# Fitting a nanobody to a helical face of PilT

The surface this nanobody covers is mostly helix, with leucines, tyrosines and a methionine among charged lysines and glutamates. It belongs to the twitching motility protein PilT from Rickettsiales.

Target sequence: MKAVFDTNILIDYLSGNLLTYKELKLYKNPQISIITKMEILVGASKDNQEMIREFLDNFTIINLNEEIAEVTVGIRKEHKIKLPDAIIWATAKYSNSLLITRNTKDFPAQAPDIKIPYNI

Starting nanobody: QVQLVESGGGLVQAGGSLRLSCAASGSFIRLYLMGWYRQAPGKQRELVAAIELEGDTIYADSVKGRFTISRGNAKNTVYLQMNSLSVEDTAVYYCAASMFLGVGLMRDEANVKYWGQGTQVTVSS

Backbone model:
Amino acid sequence: MKAVFDTNILIDYLSGNLLTYKELKLYKNPQISIITKMEILVGASKDNQEMIREFLDNFTIINLNEEIAEVTVGIRKEHKIKLPDAIIWATAKYSNSLLITRNTKDFPAQAPDIKIPYNI
Amino acid sequence: QVQLVESGGGLVQAGGSLRLSCAASGSFIRLYLMGWYRQAPGKQRELVAAIELEGDTIYADSVKGRFTISRGNAKNTVYLQMNSLSVEDTAVYYCAASMFLGVGLMRDEANVKYWGQGTQVTVSS
Repeated sequence: MKAVFDTNILIDYLSGNLLTYKELKLYKNPQISIITKMEILVGASKDNQEMIREFLDNFTIINLNEEIAEVTVGIRKEHKIKLPDAIIWATAKYSNSLLITRNTKDFPAQAPDIKIPYNI
Repeated sequence: QVQLVESGGGLVQAGGSLRLSCAASGSFIRLYLMGWYRQAPGKQRELVAAIELEGDTIYADSVKGRFTISRGNAKNTVYLQMNSLSVEDTAVYYCAASMFLGVGLMRDEANVKYWGQGTQVTVSS
């Protein structure tokens, strides 16, 4: 099974959470949305930029395209979630992948394509 | 940038022990897999031992039971305790680091991102 990792999972990893490392090891080819790359880099200090880019290079980065945009519109119309989250979920659907996230507030908890790997 | 600095090498008699240290610096260094390679004169560099973030380890068959790798995660330091040394252990020992790969992937030298300068270990008979 393939996986797209939400931004909060990558933040957990960068903060030293070993449960996140265990989850990442389950997938040979971990994926992120271009949105996640942008969110991580926006939050990076100038001293950490190169190291964070090196970390991000371990992921397959999926760019926004027309098909993902159309799926995003459908998600946004059906669910009350912010546009960046809708893009990330749409990226997982486009890639035929699970969405790995800790965001239980915005994503429907029972969706079959969403995995909550741990609680903090 | 990651910097790796080895220490603890030297001359030791066969049957003796040495403890190598590798001090690592850089942002997020605690997230790197770390290990030791060695290169004997005229030979290819080979993995000696590696340790992953959760403490899992691998060893070359030639050093199992004699060498122990450990890591002080809070101190960004990796150690190699080398016991029962023999002349065949004479080599330059290199600290190595790679970003968040499984420890088995440290067996492939192409996966190593950062190298130390090396420290000489010489075992006399």

Every structure and binding outcome here is computed by a prediction model rather than measured. Each variant is compared with the parent sequence, meaning the best design so far, and only improvements carry forward. All changes are in the nanobody, whose binding loops are CDR1, CDR2 and CDR3. Numbering is sequential along each chain, not an antibody scheme.

## CDR1 and CDR2 against the helices

Problem: Does changing F to I at position 28 and L to I at position 53 do anything to binding at all?

Solution: Yes, it greatly weakens predicted binding. In the parent, F28 rests against target L14, N48 and M51, and L53 against target Y13 and Y21. Isoleucine branches close to the backbone and may fit one or both sites poorly, but the model cannot place this variant reliably.

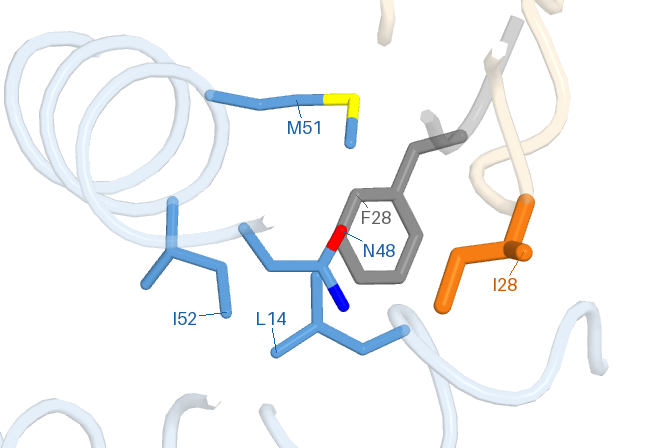
F to I at position 28 (old side chain gray, new orange), with target L14, N48 and M51 in blue. These views use one predicted model apiece and draw its polar contacts as dashes; only those that persist from model to model count as bonds in the text.

Problem: What is the best estimate for E to Q at position 54: does it strengthen, weaken or preserve binding?

Solution: It weakens binding, by this prediction. The nanobody's E54 lies against target Y21 and K22. Glutamine has a similar shape without the negative charge, so it may lose attraction to the lysine, though its own placement is uncertain.

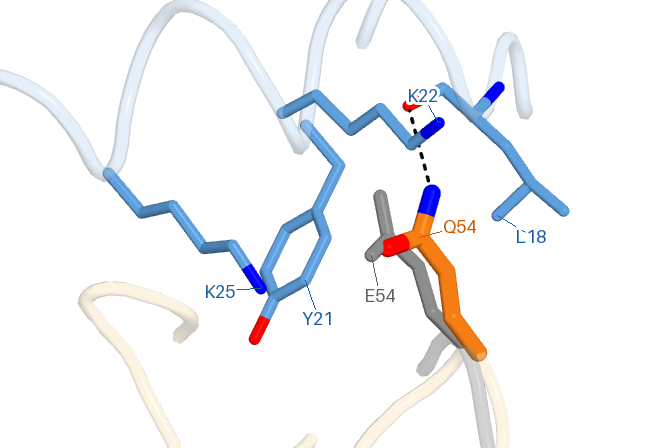
E to Q at position 54, with target Y21, K22 and K25.

Problem: Is binding better after L to I at position 31, or not?

Solution: No, it is predicted to be worse. L31 nestles against target Y13 and L14. Moving a methyl group keeps the side chain oily, which suggests that shape matters here, although there is no dependable structure to check.

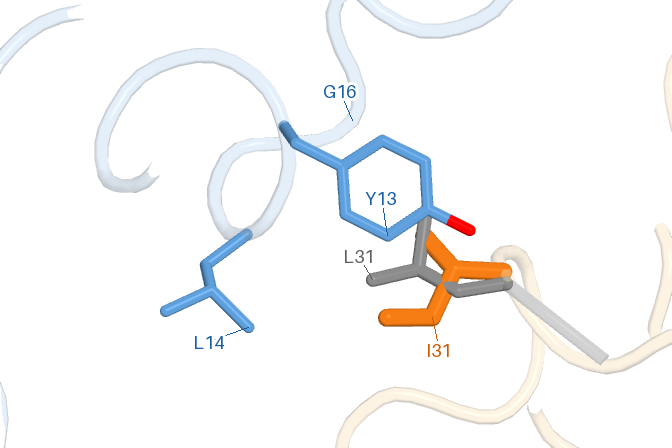
L to I at position 31, with target Y13, L14 and G16.

## Around the rim

Problem: Does the variant with G to Y at position 102 bind more tightly than the parent sequence?

Solution: No, about as tightly in the model. This CDR3 glycine only grazes target Y21, whereas tyrosine lies against target K25 and K28 and hydrogen-bonds to the backbone of Y27. The contacts do not explain the lack of gain, and glycine stays.

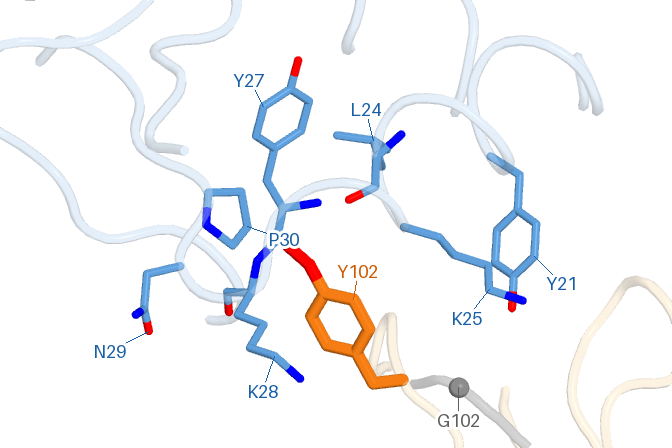
G to Y at position 102, with target K25, Y27 and K28.

Problem: In the model, do S to R at position 27 and L to F at position 53 tighten or loosen the complex?

Solution: They loosen the modelled complex. S27 hydrogen-bonds to target N48, and L53 meets target Y13 and Y21. Both replacements are bulkier and might crowd their sites, but no trustworthy pose emerges to show it.

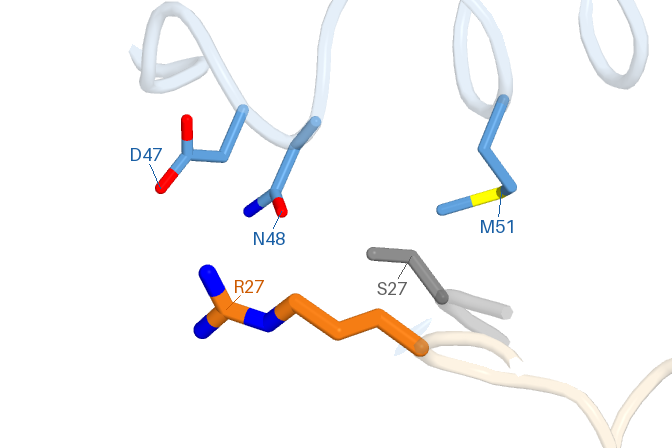
S to R at position 27, with target D47, N48 and M51.

Problem: Do S to L at position 27 and L to M at position 31 affect binding at all?

Solution: Yes, predicted binding weakens sharply. Leucine cannot reproduce serine's hydrogen bond to target N48, and flexible methionine may fit target Y13 and L14 less snugly. The variant's placement is unresolved, and either change could be responsible.

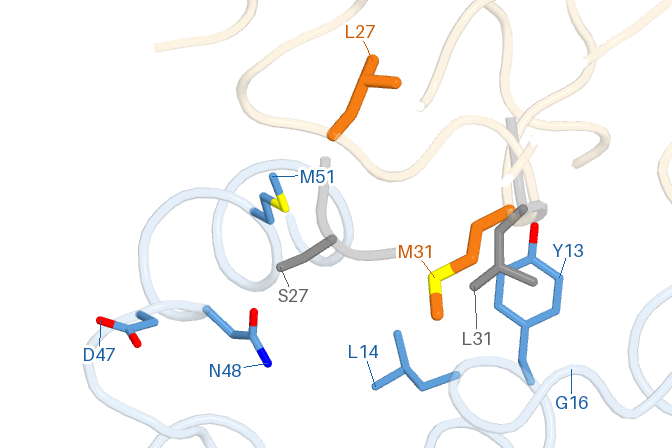
S to L at position 27 and L to M at position 31, with target Y13, L14 and N48.

## Along CDR3

Problem: Are G to R at position 102 and K to N at position 113 expected to strengthen, weaken or preserve binding?

Solution: They strengthen it, by this prediction, and both join the parent sequence. R102 reaches where glycine could not, bonding to the backbone of target K25 and leaning on K28. N113 settles against target E54, which lysine only brushed. Elsewhere, L101 and Y114 gain hydrogen bonds to target N58 and E50 respectively, while F28 leaves target L14. Neither change can be credited alone.

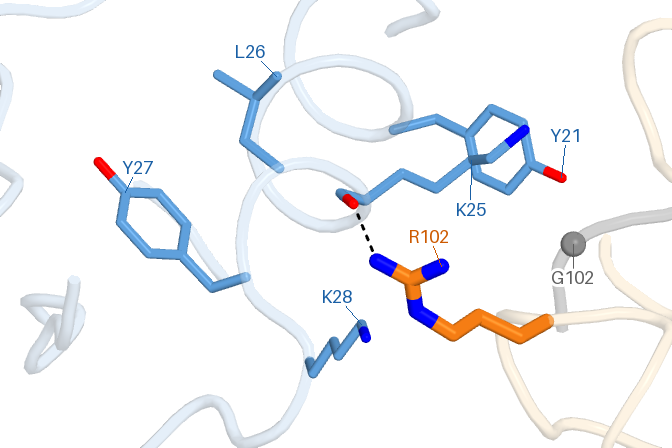
G to R at position 102, with target K25, Y27 and K28.

Problem: Is binding better after M to R at position 99 and N to R at position 113?

Solution: No, it is predicted to be far worse. M99 sits among target M51, E54 and F55, and N113 touches the same glutamate. Burying a charge in methionine's largely oily site is a plausible cost, though the model finds no convincing arrangement.

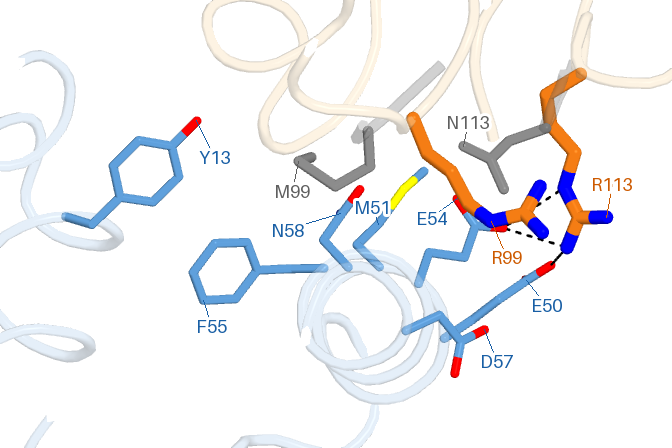
M to R at position 99 and N to R at position 113, with target M51, E54 and F55.

Problem: Does the variant with F to R at position 100 bind more tightly than the parent sequence?

Solution: Yes, far more tightly in the model, and the change is kept. Phenylalanine simply rests on target N58. Arginine hydrogen-bonds to that residue and to the backbone of target D57, although L101 loses its own bond to N58. A long hydrogen-bond donor appears to suit this polar spot better than an aromatic ring.

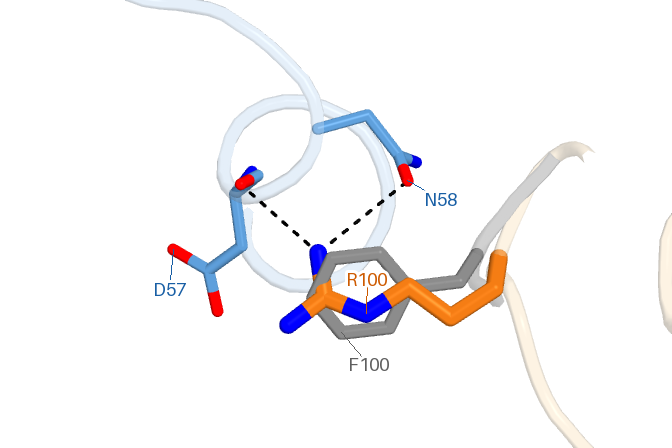
F to R at position 100, with target D57 and N58.

Problem: In the model, does Y to A at position 114 tighten or loosen the complex?

Solution: It loosens the modelled complex. Y114 lies against target E54 and hydrogen-bonds to both it and E50. Alanine makes no lasting contact, probably because it is too short. L31 also loses touch with target M51, and R100 its bond to target N58.

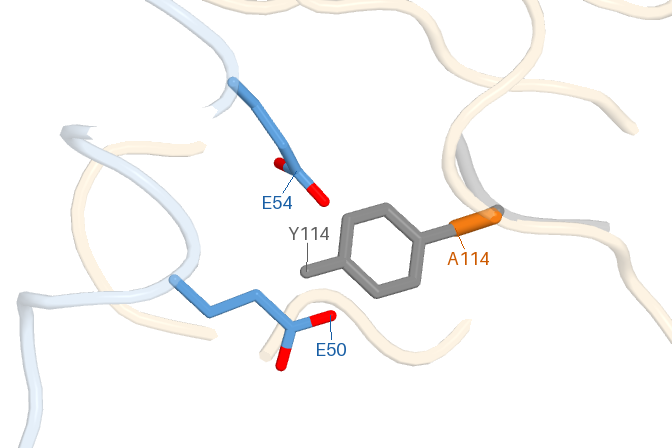
Y to A at position 114, with target E50 and E54.

Problem: Do L to V at position 101 and N to E at position 113 do anything to binding?

Solution: Yes, they greatly weaken predicted binding. Valine makes backbone hydrogen bonds but lacks leucine's reach to target Y13 and L24. E113 puts a negative charge beside target E54. Lost packing and repulsion may both contribute.

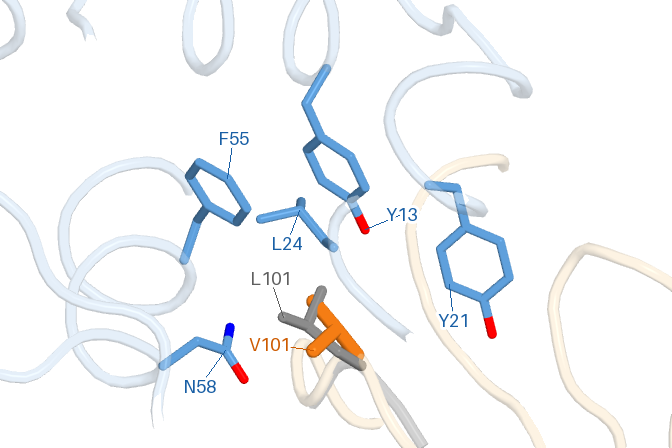
L to V at position 101, with target Y13, L24 and N58.

Problem: Would R to H at position 100 and L to I at position 101 strengthen, weaken or preserve binding?

Solution: They weaken it, by the computed estimate. Histidine keeps the bond to target N58 but loses the one to the D57 backbone. Isoleucine trades contact with target Y13 for K25. Either loss could matter.

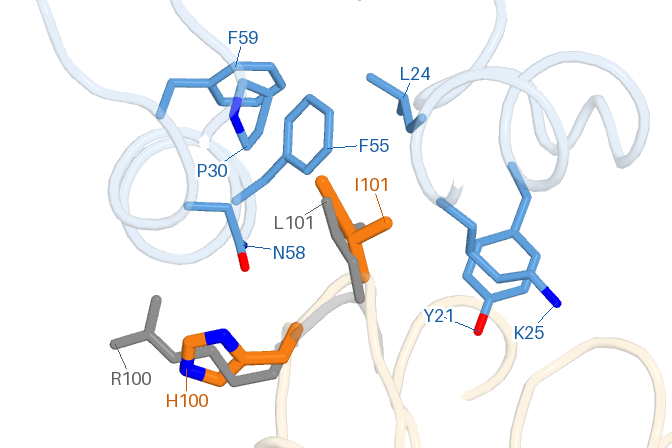
R to H at position 100 and L to I at position 101, with target L24, K25 and N58.

## Where the loops meet, around target Y21 and M51

Problem: Is binding better after L to W at position 33 and L to G at position 101, or not?

Solution: No, the prediction is far worse. L33 only skims target Y21, and tryptophan may be too large there. Glycine removes the side chain that meets target Y13, L24 and N58, and may slacken the loop. Both ideas are tentative without a reliable structure.

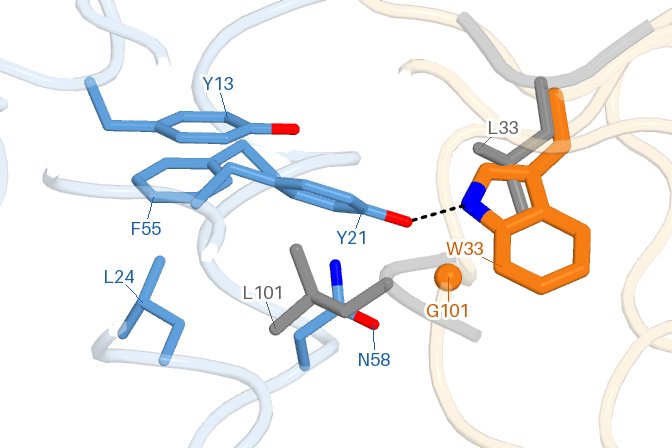
L to W at position 33 and L to G at position 101, with target Y13, Y21 and L24.

Problem: Does the variant with E to V at position 52 and R to D at position 102 bind more tightly than the parent sequence?

Solution: No, less tightly in the model. Valine still touches target Y21 but gives up the hydrogen bond to it and the salt bridge to K25. At 102, arginine's bonds to the target backbone vanish. New salt bridges from the nanobody's D102 and D56 to target K25 apparently fail to compensate.

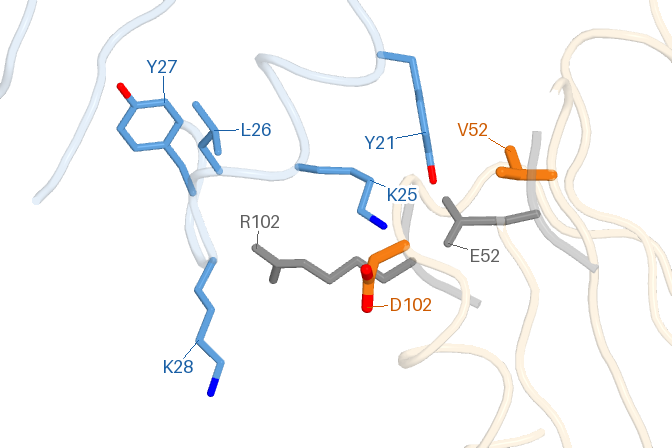
E to V at position 52 and R to D at position 102, with target Y21, K25 and Y27.

Problem: In the model, do Y to N at position 32 and M to D at position 99 tighten or loosen the complex?

Solution: They loosen the modelled complex greatly. Y32 covers target M51 and bonds to target E54, whereas asparagine bonds to target Y13. Aspartate keeps the backbone bond to target N58 but none of methionine's packing. The nanobody shifts, and its F28 and L31 also leave target M51. Uncovering that oily patch is a likely cost.

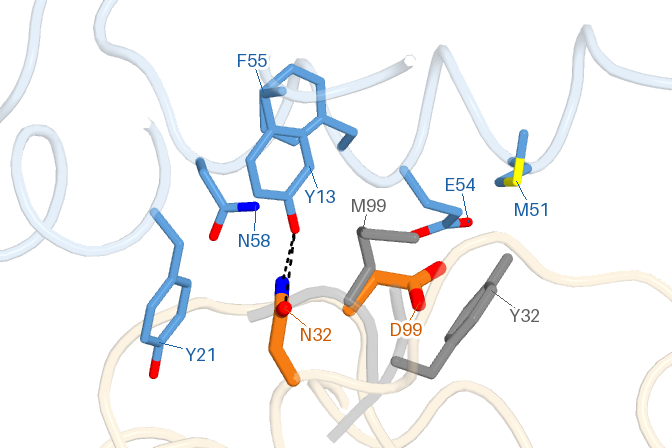
Y to N at position 32 and M to D at position 99, with target Y13, M51 and F55.

Problem: Do Y to L at position 32 and N to T at position 113 make any difference to binding?

Solution: Yes, they weaken predicted binding. Leucine hardly reaches target M51 and has no hydroxyl to offer target E54. Threonine adds its own bond to that glutamate, but seemingly too little is recovered, with R100 and L101 each also losing a hydrogen bond.

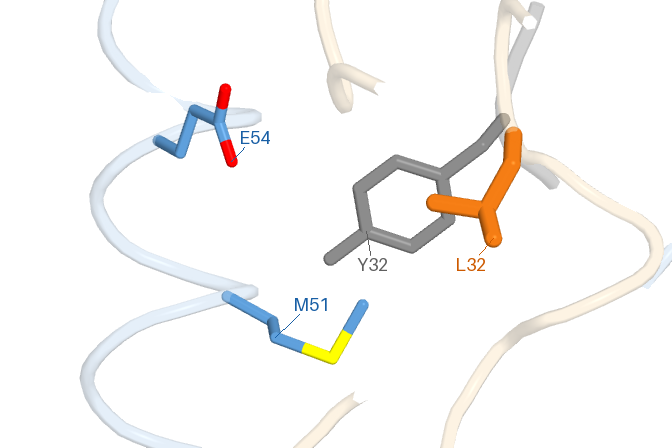
Y to L at position 32, with target M51 and E54.

Problem: Are M to L at position 99 and N to K at position 113 likely to strengthen, weaken or preserve binding?

Solution: They weaken it greatly, by this prediction. Leucine misses target F55, and the nanobody's Y32 loses its hold on target M51 and E54. K113 gains a salt bridge to target E50, but the disrupted packing may outweigh it.

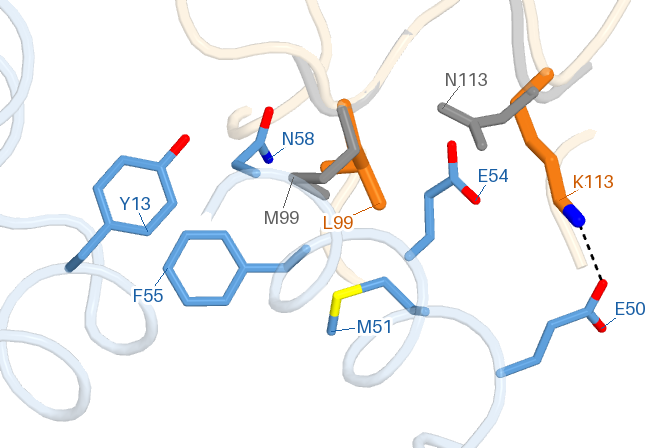
M to L at position 99 and N to K at position 113, with target E50, M51 and F55.

Problem: Is binding better after E to D at position 52 and R to L at position 102?

Solution: Yes, it is predicted to be better, and both changes are kept. The shorter aspartate preserves the hydrogen bond to target Y21 and the salt bridge to K25. Leucine replaces arginine's backbone bonds with packing against that lysine, which also gains a salt bridge from the nanobody's D56. R100 loses its bond to target N58. A closer fit around the lysine may explain the gain, which belongs to the pair.

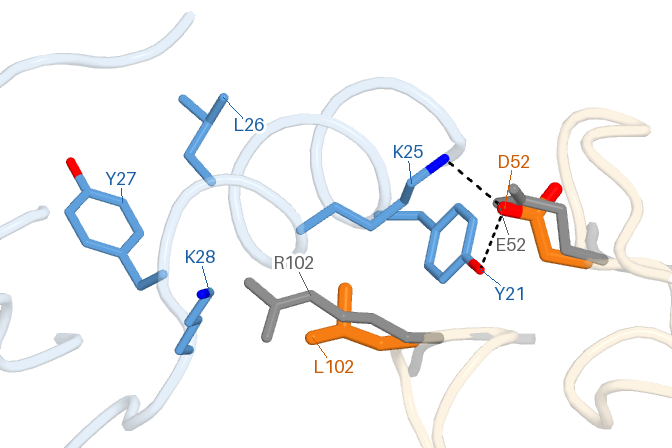
E to D at position 52 and R to L at position 102, with target Y21, K25 and Y27.

## The whole interface

This last variant is the best overall, with far better predicted binding than the start. It carries E to D at position 52, F to R at position 100, G to L at position 102 and K to N at position 113.

Final nanobody: QVQLVESGGGLVQAGGSLRLSCAASGSFIRLYLMGWYRQAPGKQRELVAAIDLEGDTIYADSVKGRFTISRGNAKNTVYLQMNSLSVEDTAVYYCAASMRLLVGLMRDEANVNYWGQGTQVTVSS

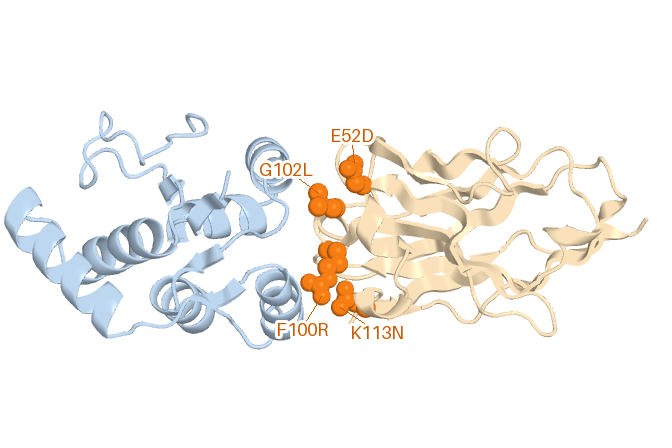
The final complex, with the target pale blue, the nanobody pale orange and side chains that differ from the start as orange spheres.

The predictions favor a closely fitted hydrophobic core: F28, L31, Y32 and M99 around target M51, with L53 and L101 on target Y13 and Y21. Every variant that alters these nanobody residues fares worse, even with similar side chains, though only position 31 is changed alone.

Around that core, they favor arginine at 100 reaching the backbone of target D57, tyrosine at 114 for target E50 and E54, and acidic residues at 52, 54 and 56 facing target K22 and K25. Neutral asparagine at 113 appears suitable, on evidence from paired changes, while 102 accepts quite different side chains.

They argue against charging or shrinking the core, removing the CDR2 acids, or placing an acid beside target E54. A new salt bridge at the rim seems a poor trade for lost packing in the middle.